Redesigning a minibinder against a DUF2513 protein

The binder covers a patch of strands, with adjoining loops and helical turns, on the DUF2513 domain-containing protein of Inquilinus limosus. Aspartates and glutamates share this surface with tyrosine, arginine, proline and leucine.

Target sequence: MTADLQFDHFNAIALKVFALLYGAFPNPIDLDFDDLGLLHDDELPQTELAYNTTFWLEQNGLLTVTNYYNDRPREITEALEVRLSMQGLIALQEVPRSAPSGKTLGEQMVDVANADSRDTLQDKASGLVSGLLTAFRPR

Starting binder: MSRVFRLARRLLELLERAGEHDYANGLLQLIAEAYRDDERFRERFRRFLKRLIRYGIILEEVREILREVEAA

Predicted starting complex, target first:
Amino acid sequence: MTADLQFDHFNAIALKVFALLYGAFPNPIDLDFDDLGLLHDDELPQTELAYNTTFWLEQNGLLTVTNYYNDRPREITEALEVRLSMQGLIALQEVPRSAPSGKTLGEQMVDVANADSRDTLQDKASGLVSGLLTAFRPR
Amino acid sequence: MSRVFRLARRLLELLERAGEHDYANGLLQLIAEAYRDDERFRERFRRFLKRLIRYGIILEEVREILREVEAA
Repeated sequence: MTADLQFDHFNAIALKVFALLYGAFPNPIDLDFDDLGLLHDDELPQTELAYNTTFWLEQNGLLTVTNYYNDRPREITEALEVRLSMQGLIALQEVPRSAPSGKTLGEQMVDVANADSRDTLQDKASGLVSGLLTAFRPR
Repeated sequence: MSRVFRLARRLLELLERAGEHDYANGLLQLIAEAYRDDERFRERFRRFLKRLIRYGIILEEVREILREVEAA
């Protein structure tokens, strides 16, 4: 797997995570890393990548995780009671100057996730996630 | 004891009998963290069942239990 594909997978997973959290805000949710890691129809889930992506986002202050759970050895399979941080919410509420109809980054990510299209996800995830990380202002 | 908790204990016995000790330990942790009869336990248990199906663990028994969870 090339470095470009690894960033594409990170961006796709990150978009799914933020779409779920934004859509549920302010309620906590559980994240299923097998489900988030289903990036290709004929392959096993990228479960470790989904965990590593979520953990990276947590460590950088974009979300909080109450507990991680593993139901099989050597693999964390869920994040429990996950919430957007204040800084994560503020970044997702950014309205980029190029945004169609004045939509926030969060709304655009929800729209992409709801399209349920791998082509749409691939085409949009890099720009939206990059936009979020650019808008994020560490405490 | 609610029906979902009874199904979870039944699954625990099946997993131990099948030698799936790591999954059995995961299920025990799930049971210990749950509040009785709450929708949260049912949601987490359903995900546990679907994961067993994905990885082919005691398939026929797990599918039957999932149908019963979905019916409840």

The binder has 72 residues and meets the target with its second and third helices. All structures and shifts in binding described here are computed predictions, not experimental observations. Each step applies one or more changes to the working design, meaning the best binder so far.

Step 1. Is the M1P, L28R variant worse at binding than the starting design? Result: No, it is predicted to be better. Neither binder position, in the opening loop and helix 2 respectively, makes lasting contact with the target before or after, so the contacts do not explain the gain. Arg28 adds positive charge that might suit an acidic target, but its effect cannot be separated from that of Pro1. Both changes enter the working design.

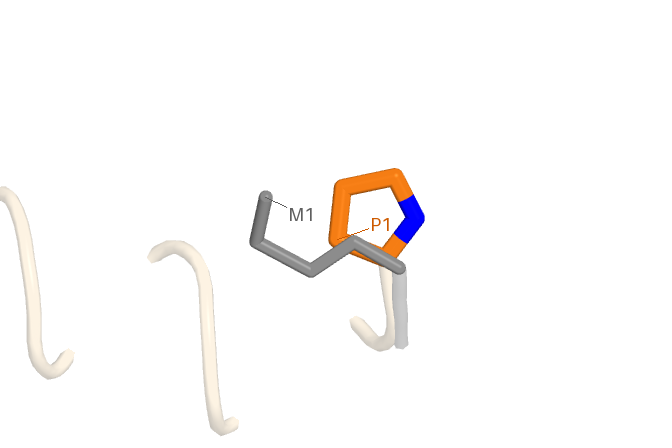
M1P, with no target residue near enough to draw; close-ups show old side chains in gray, new ones in orange and target residues in blue. In every panel, a dashed line is a polar contact in that particular model; the text counts only contacts that most of the models share.

Step 2. Does combining L27H, F48M and R51H favour binding or disfavour it? Result: It strongly disfavours predicted binding. In the working design, Arg51 on helix 3 forms salt bridges with the target's Asp32, Asp71 and Glu78 and lies against its Asp34 and Thr77. Binder Phe48 rests on target Asp71, while binder Leu27 grazes target Tyr69. The variant cannot be placed reliably on the target. Losing the arginine is a plausible cause, though any of the changes could contribute. None is kept.

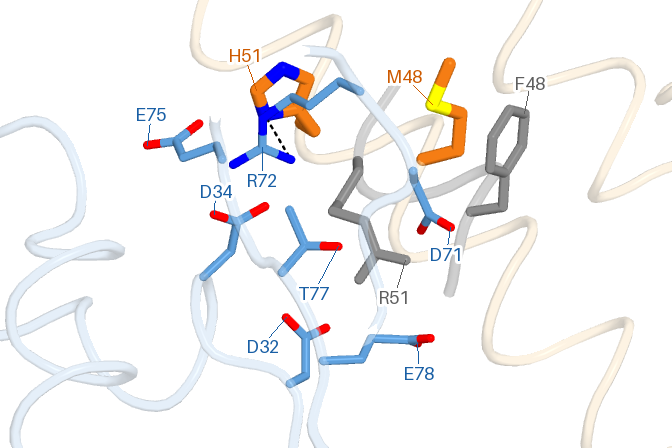
R51H and F48M, with target residues including Asp32, Asp71 and Glu78.

Step 3. Is binding to the target enhanced by Y55R? Result: Yes, modelled binding is greatly enhanced. Binder Tyr55, on helix 3, leans on the target's Asp34 and Arg72 and hydrogen-bonds to the latter. Arginine instead forms salt bridges with target Asp34 and Glu75, suggesting that its long reach and charged guanidinium group suit this acidic spot. Elsewhere, binder Tyr23 gains hydrogen bonds to target Arg72 and Glu75. That same Arg72 now touches binder Asp22 and no longer sits close to the like charge of binder Arg51. Y55R is carried forward.

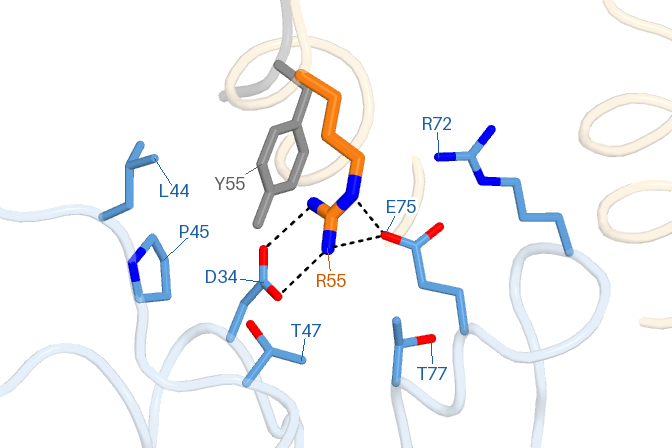
Y55R, with target residues including Asp34, Arg72 and Glu75.

Step 4. Is binding diminished in the G26P, R51H variant? Result: Yes, it is predicted to fall sharply. Binder Gly26, in helix 2, hydrogen-bonds through its backbone to target Tyr69, and proline could distort the helix there. Histidine is shorter than arginine and mostly uncharged, so it is unlikely to preserve the salt bridges of binder Arg51. No dependable bound arrangement emerges, and either change could be responsible. The working design stands.

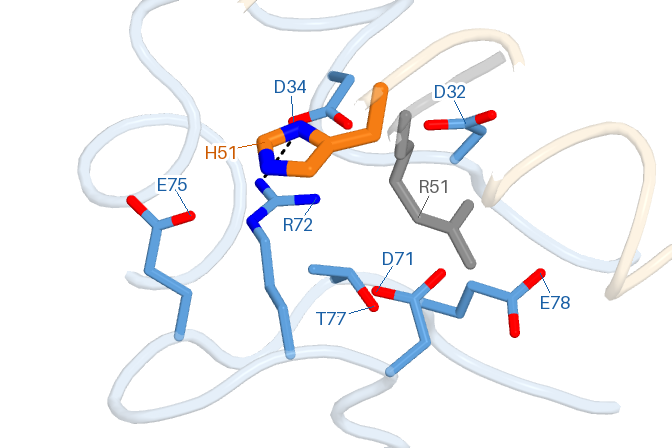
R51H, with target Asp32, Asp34, Asp71 and Glu78 among the residues drawn.

Step 5. Is the R51D variant worse at binding than the working design? Result: Yes, far worse in the prediction. This lone change isolates binder position 51. A short, negative side chain replaces the long, positive one that bridges to target Asp32, Asp71 and Glu78, and the binder's placement becomes uncertain. The likely reason is that attraction to this acidic cluster turns into repulsion. Arg51 stays.

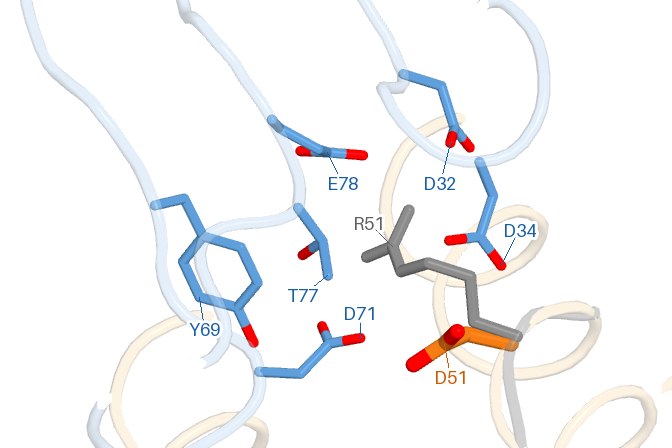
R51D laid onto the earlier design's pose, near target Asp32, Asp71 and Glu78.

Step 6. Does Q29R favour binding or disfavour it? Result: Neither, it seems, as computed binding is about the same. Binder Gln29, on helix 2, rests against target Tyr69, whereas arginine hydrogen-bonds to the backbone of target Asn70. Binder Tyr23 meanwhile loses its hydrogen bond to target Glu75. The new charge finds no acidic partner, and the exchanged contacts may simply balance. The change is not adopted.

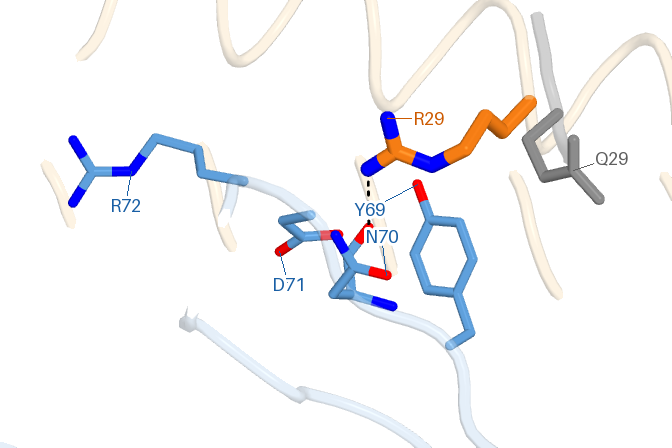
Q29R beside target Tyr69, Asn70, Asp71 and Arg72.

Step 7. Is binding enhanced by Y23F, R44K and R55P together? Result: No, it is expected to be greatly diminished. Phenylalanine lacks the hydroxyl of binder Tyr23, a residue that hydrogen-bonds to target Arg72 and Glu75. Lysine keeps the charge of binder Arg44, which pairs with target Glu78 and touches target Leu80, but has less reach. Proline removes the salt-bridging side chain of binder Arg55 and may disturb helix 3. With no trustworthy complex, these effects cannot be untangled, and all are discarded.

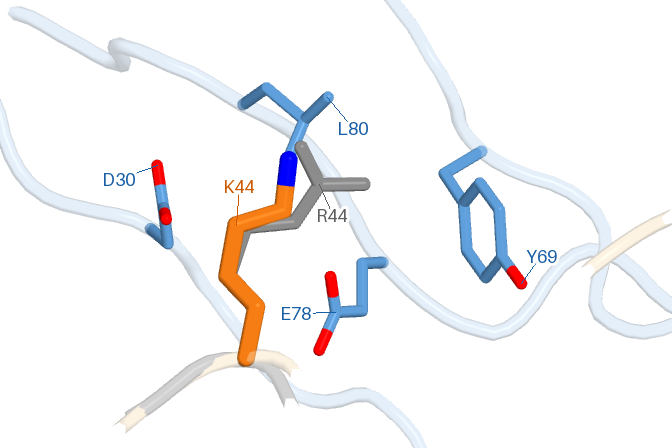
R44K laid onto the earlier design's pose, near target Asp30, Tyr69, Glu78 and Leu80.

Step 8. Is binding diminished in the F5Y, D22E variant? Result: No, predicted binding is essentially level. Binder position 5, in helix 1, has no persistent target contact in either form. On helix 2, Glu22 keeps the aspartate's contacts with target Arg72 and Pro73 and adds a salt bridge to that arginine. The bridge brings no evident gain, perhaps because ordering a longer side chain and shedding its water offset the attraction. Neither change is kept.

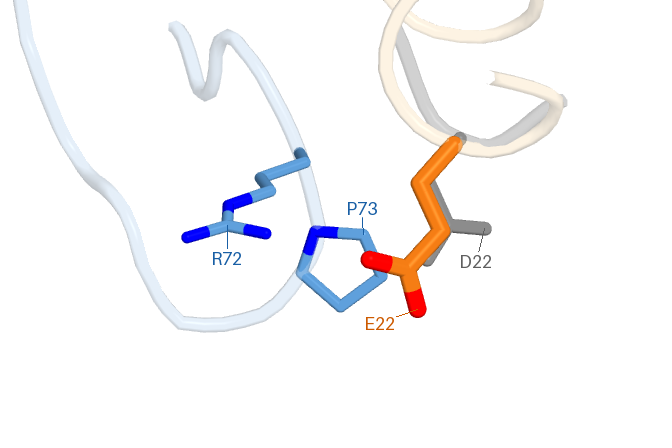
D22E beside target Arg72 and Pro73.

Step 9. Is the D22L, R51E variant worse at binding than the working design? Result: Yes, it is modelled as much worse, with no well-defined position on the target. Leucine removes the charge of binder Asp22 next to target Arg72. Glutamate at binder position 51 would face the target's Asp32, Asp71 and Glu78. Repulsion there would agree with step 5, although D22L may add to the loss. Both are dropped.

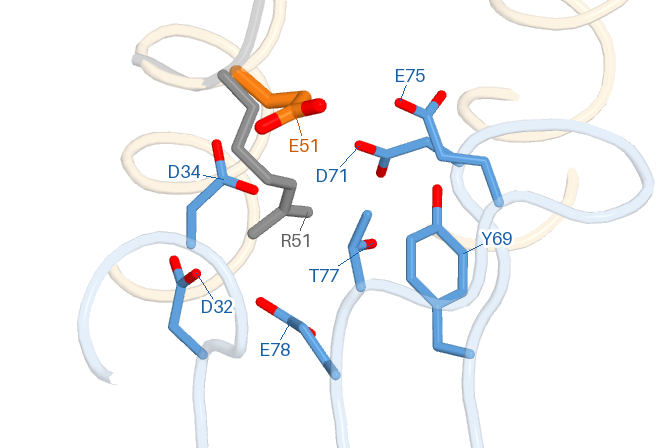
R51E laid onto the earlier design's pose, near target Asp32, Asp71 and Glu78.

Step 10. Does combining Y23F, R40A and R55K favour binding or disfavour it? Result: It heavily disfavours computed binding, and the docking is unreliable. Alanine cannot make the salt bridges from binder Arg40, on helix 3, to target Asp30 and Glu81. Binder Tyr23 again loses its hydroxyl. Lysine preserves the charge facing target Asp34 and Glu75, but in this company we cannot tell whether it could stand in for binder Arg55. The working design is unchanged.

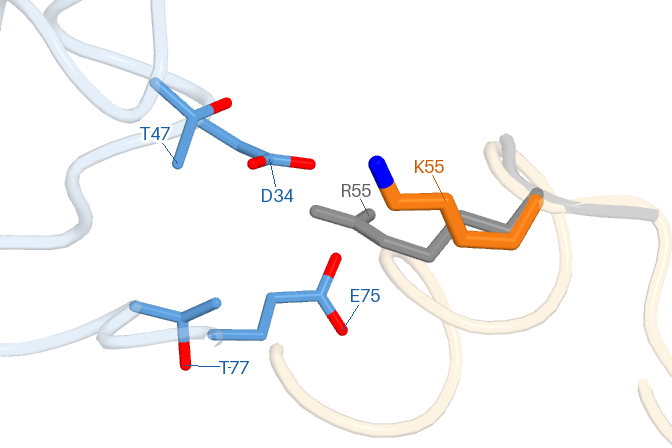
R55K laid onto the earlier design's pose, near target Asp34, Thr47, Glu75 and Thr77.

Step 11. Is binding enhanced in the R9M, A24V, N25Q variant? Result: Yes, the prediction is enhanced binding. Binder positions 9, in helix 1, and 24, in helix 2, have no sustained target contact before or after, and binder Gln25 gains only a glancing touch on target Pro73. The contacts offer little explanation. Binder Tyr23 even loses its hydrogen bonds to target Arg72 and Glu75, which suggests they are dispensable here. All three changes join the working design.

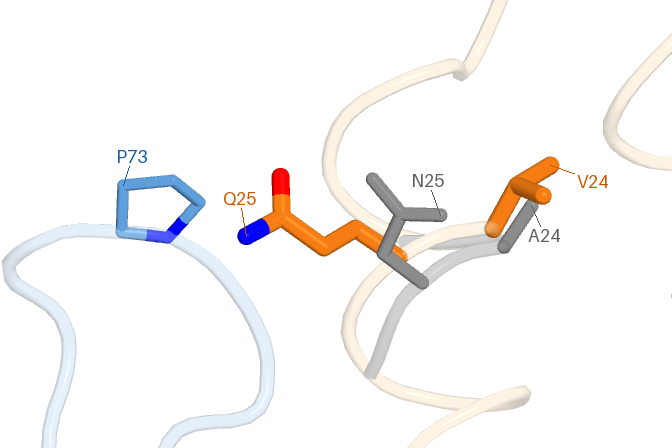
N25Q and A24V, with target Pro73.

Step 12. Is binding diminished in the L27V, R54K variant? Result: Yes, modelled binding is diminished. Binder position 27 only brushes target Tyr69 with either side chain. On helix 3, binder Arg54 forms salt bridges with target Asp34 and Asp35 and lies against target Pro45, whereas lysine retains just the Asp34 bridge. Binder Arg44 also loses its bridge to target Glu78, though binder Gln25 settles against target Pro73. Arginine's broader tip may span neighbouring acids better, but R54K is not tested alone. Neither change is retained.

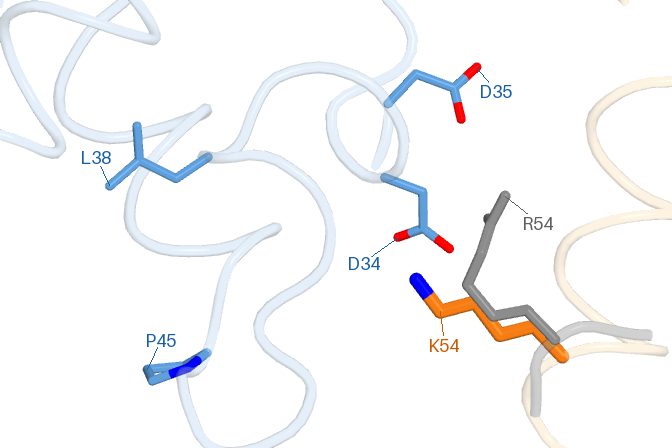
R54K beside target Asp34, Asp35, Leu38 and Pro45.

Step 13. Is the E33K, R55N variant worse at binding than the working design? Result: Yes, it is predicted to be worse. Binder Glu33, on helix 2, skims target Tyr69 and Leu80, and lysine loses even that. Short, neutral Asn55 gives up the salt bridges to target Asp34 and Glu75 for faint contact with target Arg72 and Glu75. Binder Arg47 switches from target Asp30 to Asp35, binder Gln29 leaves target Tyr69, and binder Tyr23 regains its hydrogen bond to target Arg72. Given step 3, losing Arg55 probably contributes. Both changes are set aside.

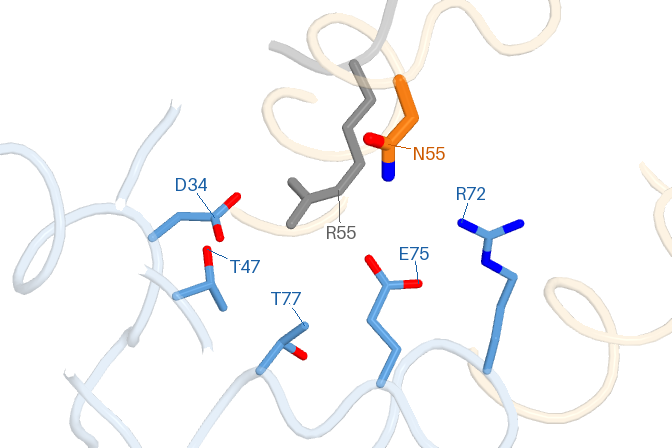
R55N, with target residues including Asp34, Arg72 and Glu75.

Step 14. Does pairing D22M with Y23Q favour binding or disfavour it? Result: It disfavours predicted binding by a wide margin. Binder Asp22 sits against target Arg72 and Pro73, and binder Tyr23 against target Asp71 and Arg72. The pair removes both a negative charge and an aromatic ring from this end of helix 2, and no convincing complex remains. The patch appears to matter, though neither residue is singled out. The working design keeps both original side chains.

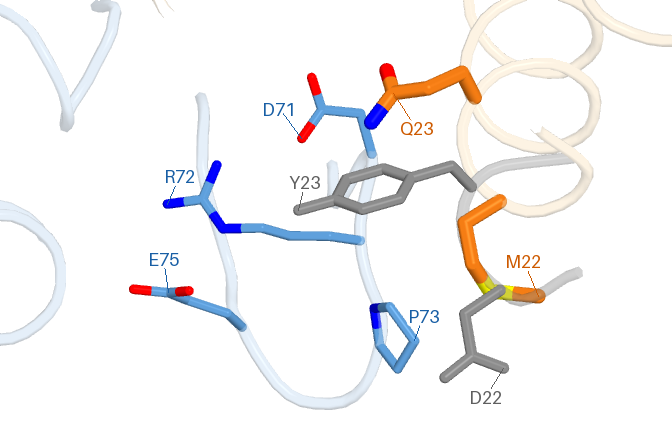
D22M and Y23Q beside target Asp71, Arg72, Pro73 and Glu75.

Step 15. Is binding enhanced by R6P, D22E and I53E together? Result: No, computed binding is essentially unaltered. Binder positions 6 and 53, in helices 1 and 3, make no regular target contact either way. Binder Glu22 again touches target Arg72 and Pro73 and adds a salt bridge to the arginine, with no net benefit, as in step 8. Proline usually strains a helix, but no overall penalty shows here. Nothing is carried forward.

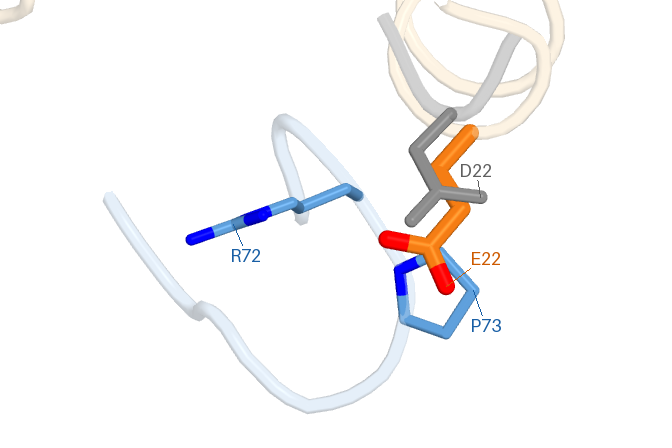
D22E, with target Arg72 and Pro73.

Step 16. Is binding diminished in the R51H variant? Result: Yes, it is expected to be severely diminished. Unlike in steps 2 and 4, histidine arrives alone, and it suffices to leave the binding geometry unresolved. It presumably lacks both the reach and the steady positive charge needed to engage target Asp32, Asp71 and Glu78. Merely avoiding a negative charge at binder position 51 is therefore not enough. Arg51 remains.

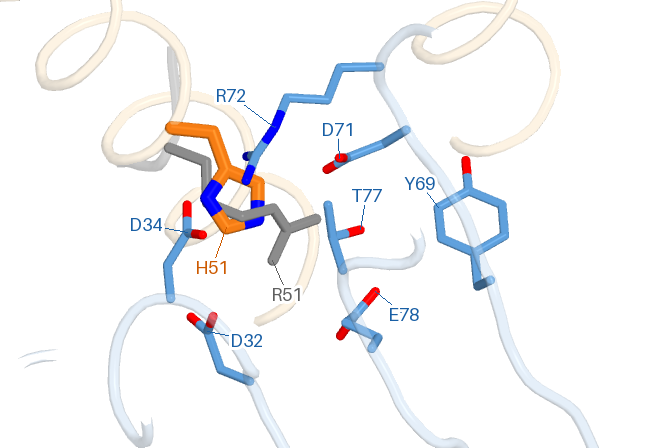
R51H, with target residues including Asp32, Asp71, Thr77 and Glu78.

Step 17. Is the Q25L, R44K, R51F variant worse at binding than the working design? Result: Yes, far worse as modelled, with no secure placement. Phenylalanine offers bulk at binder position 51 but cannot form salt bridges with the target's acidic cluster, which fits the other losses there. Replacing binder Arg44, which pairs with target Glu78, or binder Gln25, at the edge of target Pro73, could also matter. All are rejected.

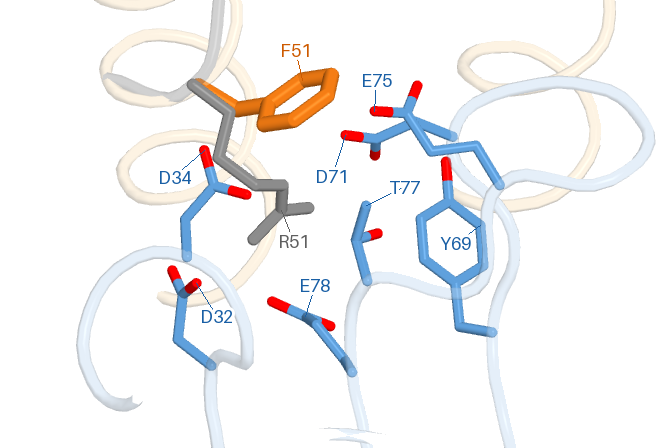
R51F laid onto the earlier design's pose, near target Asp32, Asp71 and Glu78.

Step 18. Does combining Y23F, Q25L and R40P favour binding or disfavour it? Result: It strongly disfavours predicted binding, leaving the complex ill-defined. Proline removes the bridges from binder Arg40 to target Asp30 and Glu81 and may bend helix 3. The other changes make helix 2 less polar beside the target's Asp71, Arg72 and Pro73. Every variant containing Y23F fares badly, but each also loses an interface arginine, so the cause stays open. None is adopted.

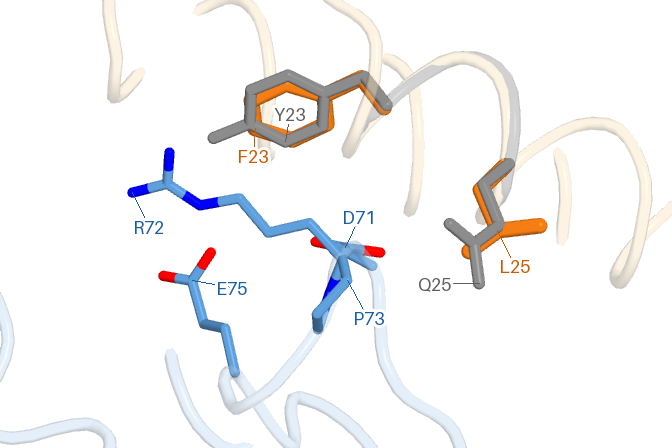
Y23F and Q25L laid onto the earlier design's pose, near target Asp71, Arg72, Pro73 and Glu75.

The best design overall comes from step 11 and carries M1P, R9M, A24V, N25Q, L28R and Y55R. It is predicted to bind far better than the start, and its interface is modelled with confidence.

Final binder: PSRVFRLAMRLLELLERAGEHDYVQGLRQLIAEAYRDDERFRERFRRFLKRLIRRGIILEEVREILREVEAA

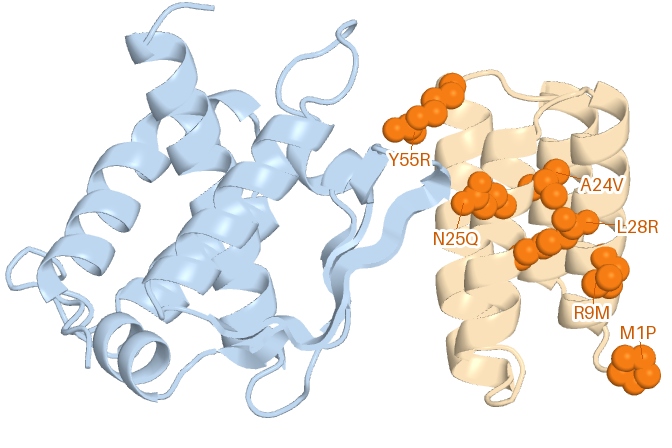
The whole final complex, with the target pale blue, the binder pale orange and side chains that differ from the start as orange spheres.

For this target, the predictions favour a row of arginines along binder helix 3. The clearest need is Arg51, facing target Asp32, Asp71 and Glu78, and the clearest gain is Arg55, facing target Asp34 and Glu75. Binder Arg40, Arg44, Arg47 and Arg54 extend the salt bridges across the target's Asp30, Asp34, Asp35, Glu78 and Glu81, although none is tested alone. Between them, binder Phe48 lays an aromatic side chain against target Asp71.

On helix 2, the favoured designs keep an acidic residue at 22 and tyrosine at 23 beside target Arg72, while binder Gly26, Gln29 and Leu30 meet target Tyr69. The predictions argue against acidic or neutral replacements at binder position 51. Less firmly, because the changes came in groups, they discourage lysine in place of interface arginines, proline at contact positions in the helices, and replacing binder Asp22 and Tyr23 together. They favour long, positive side chains placed where they can reach the target's clustered acids.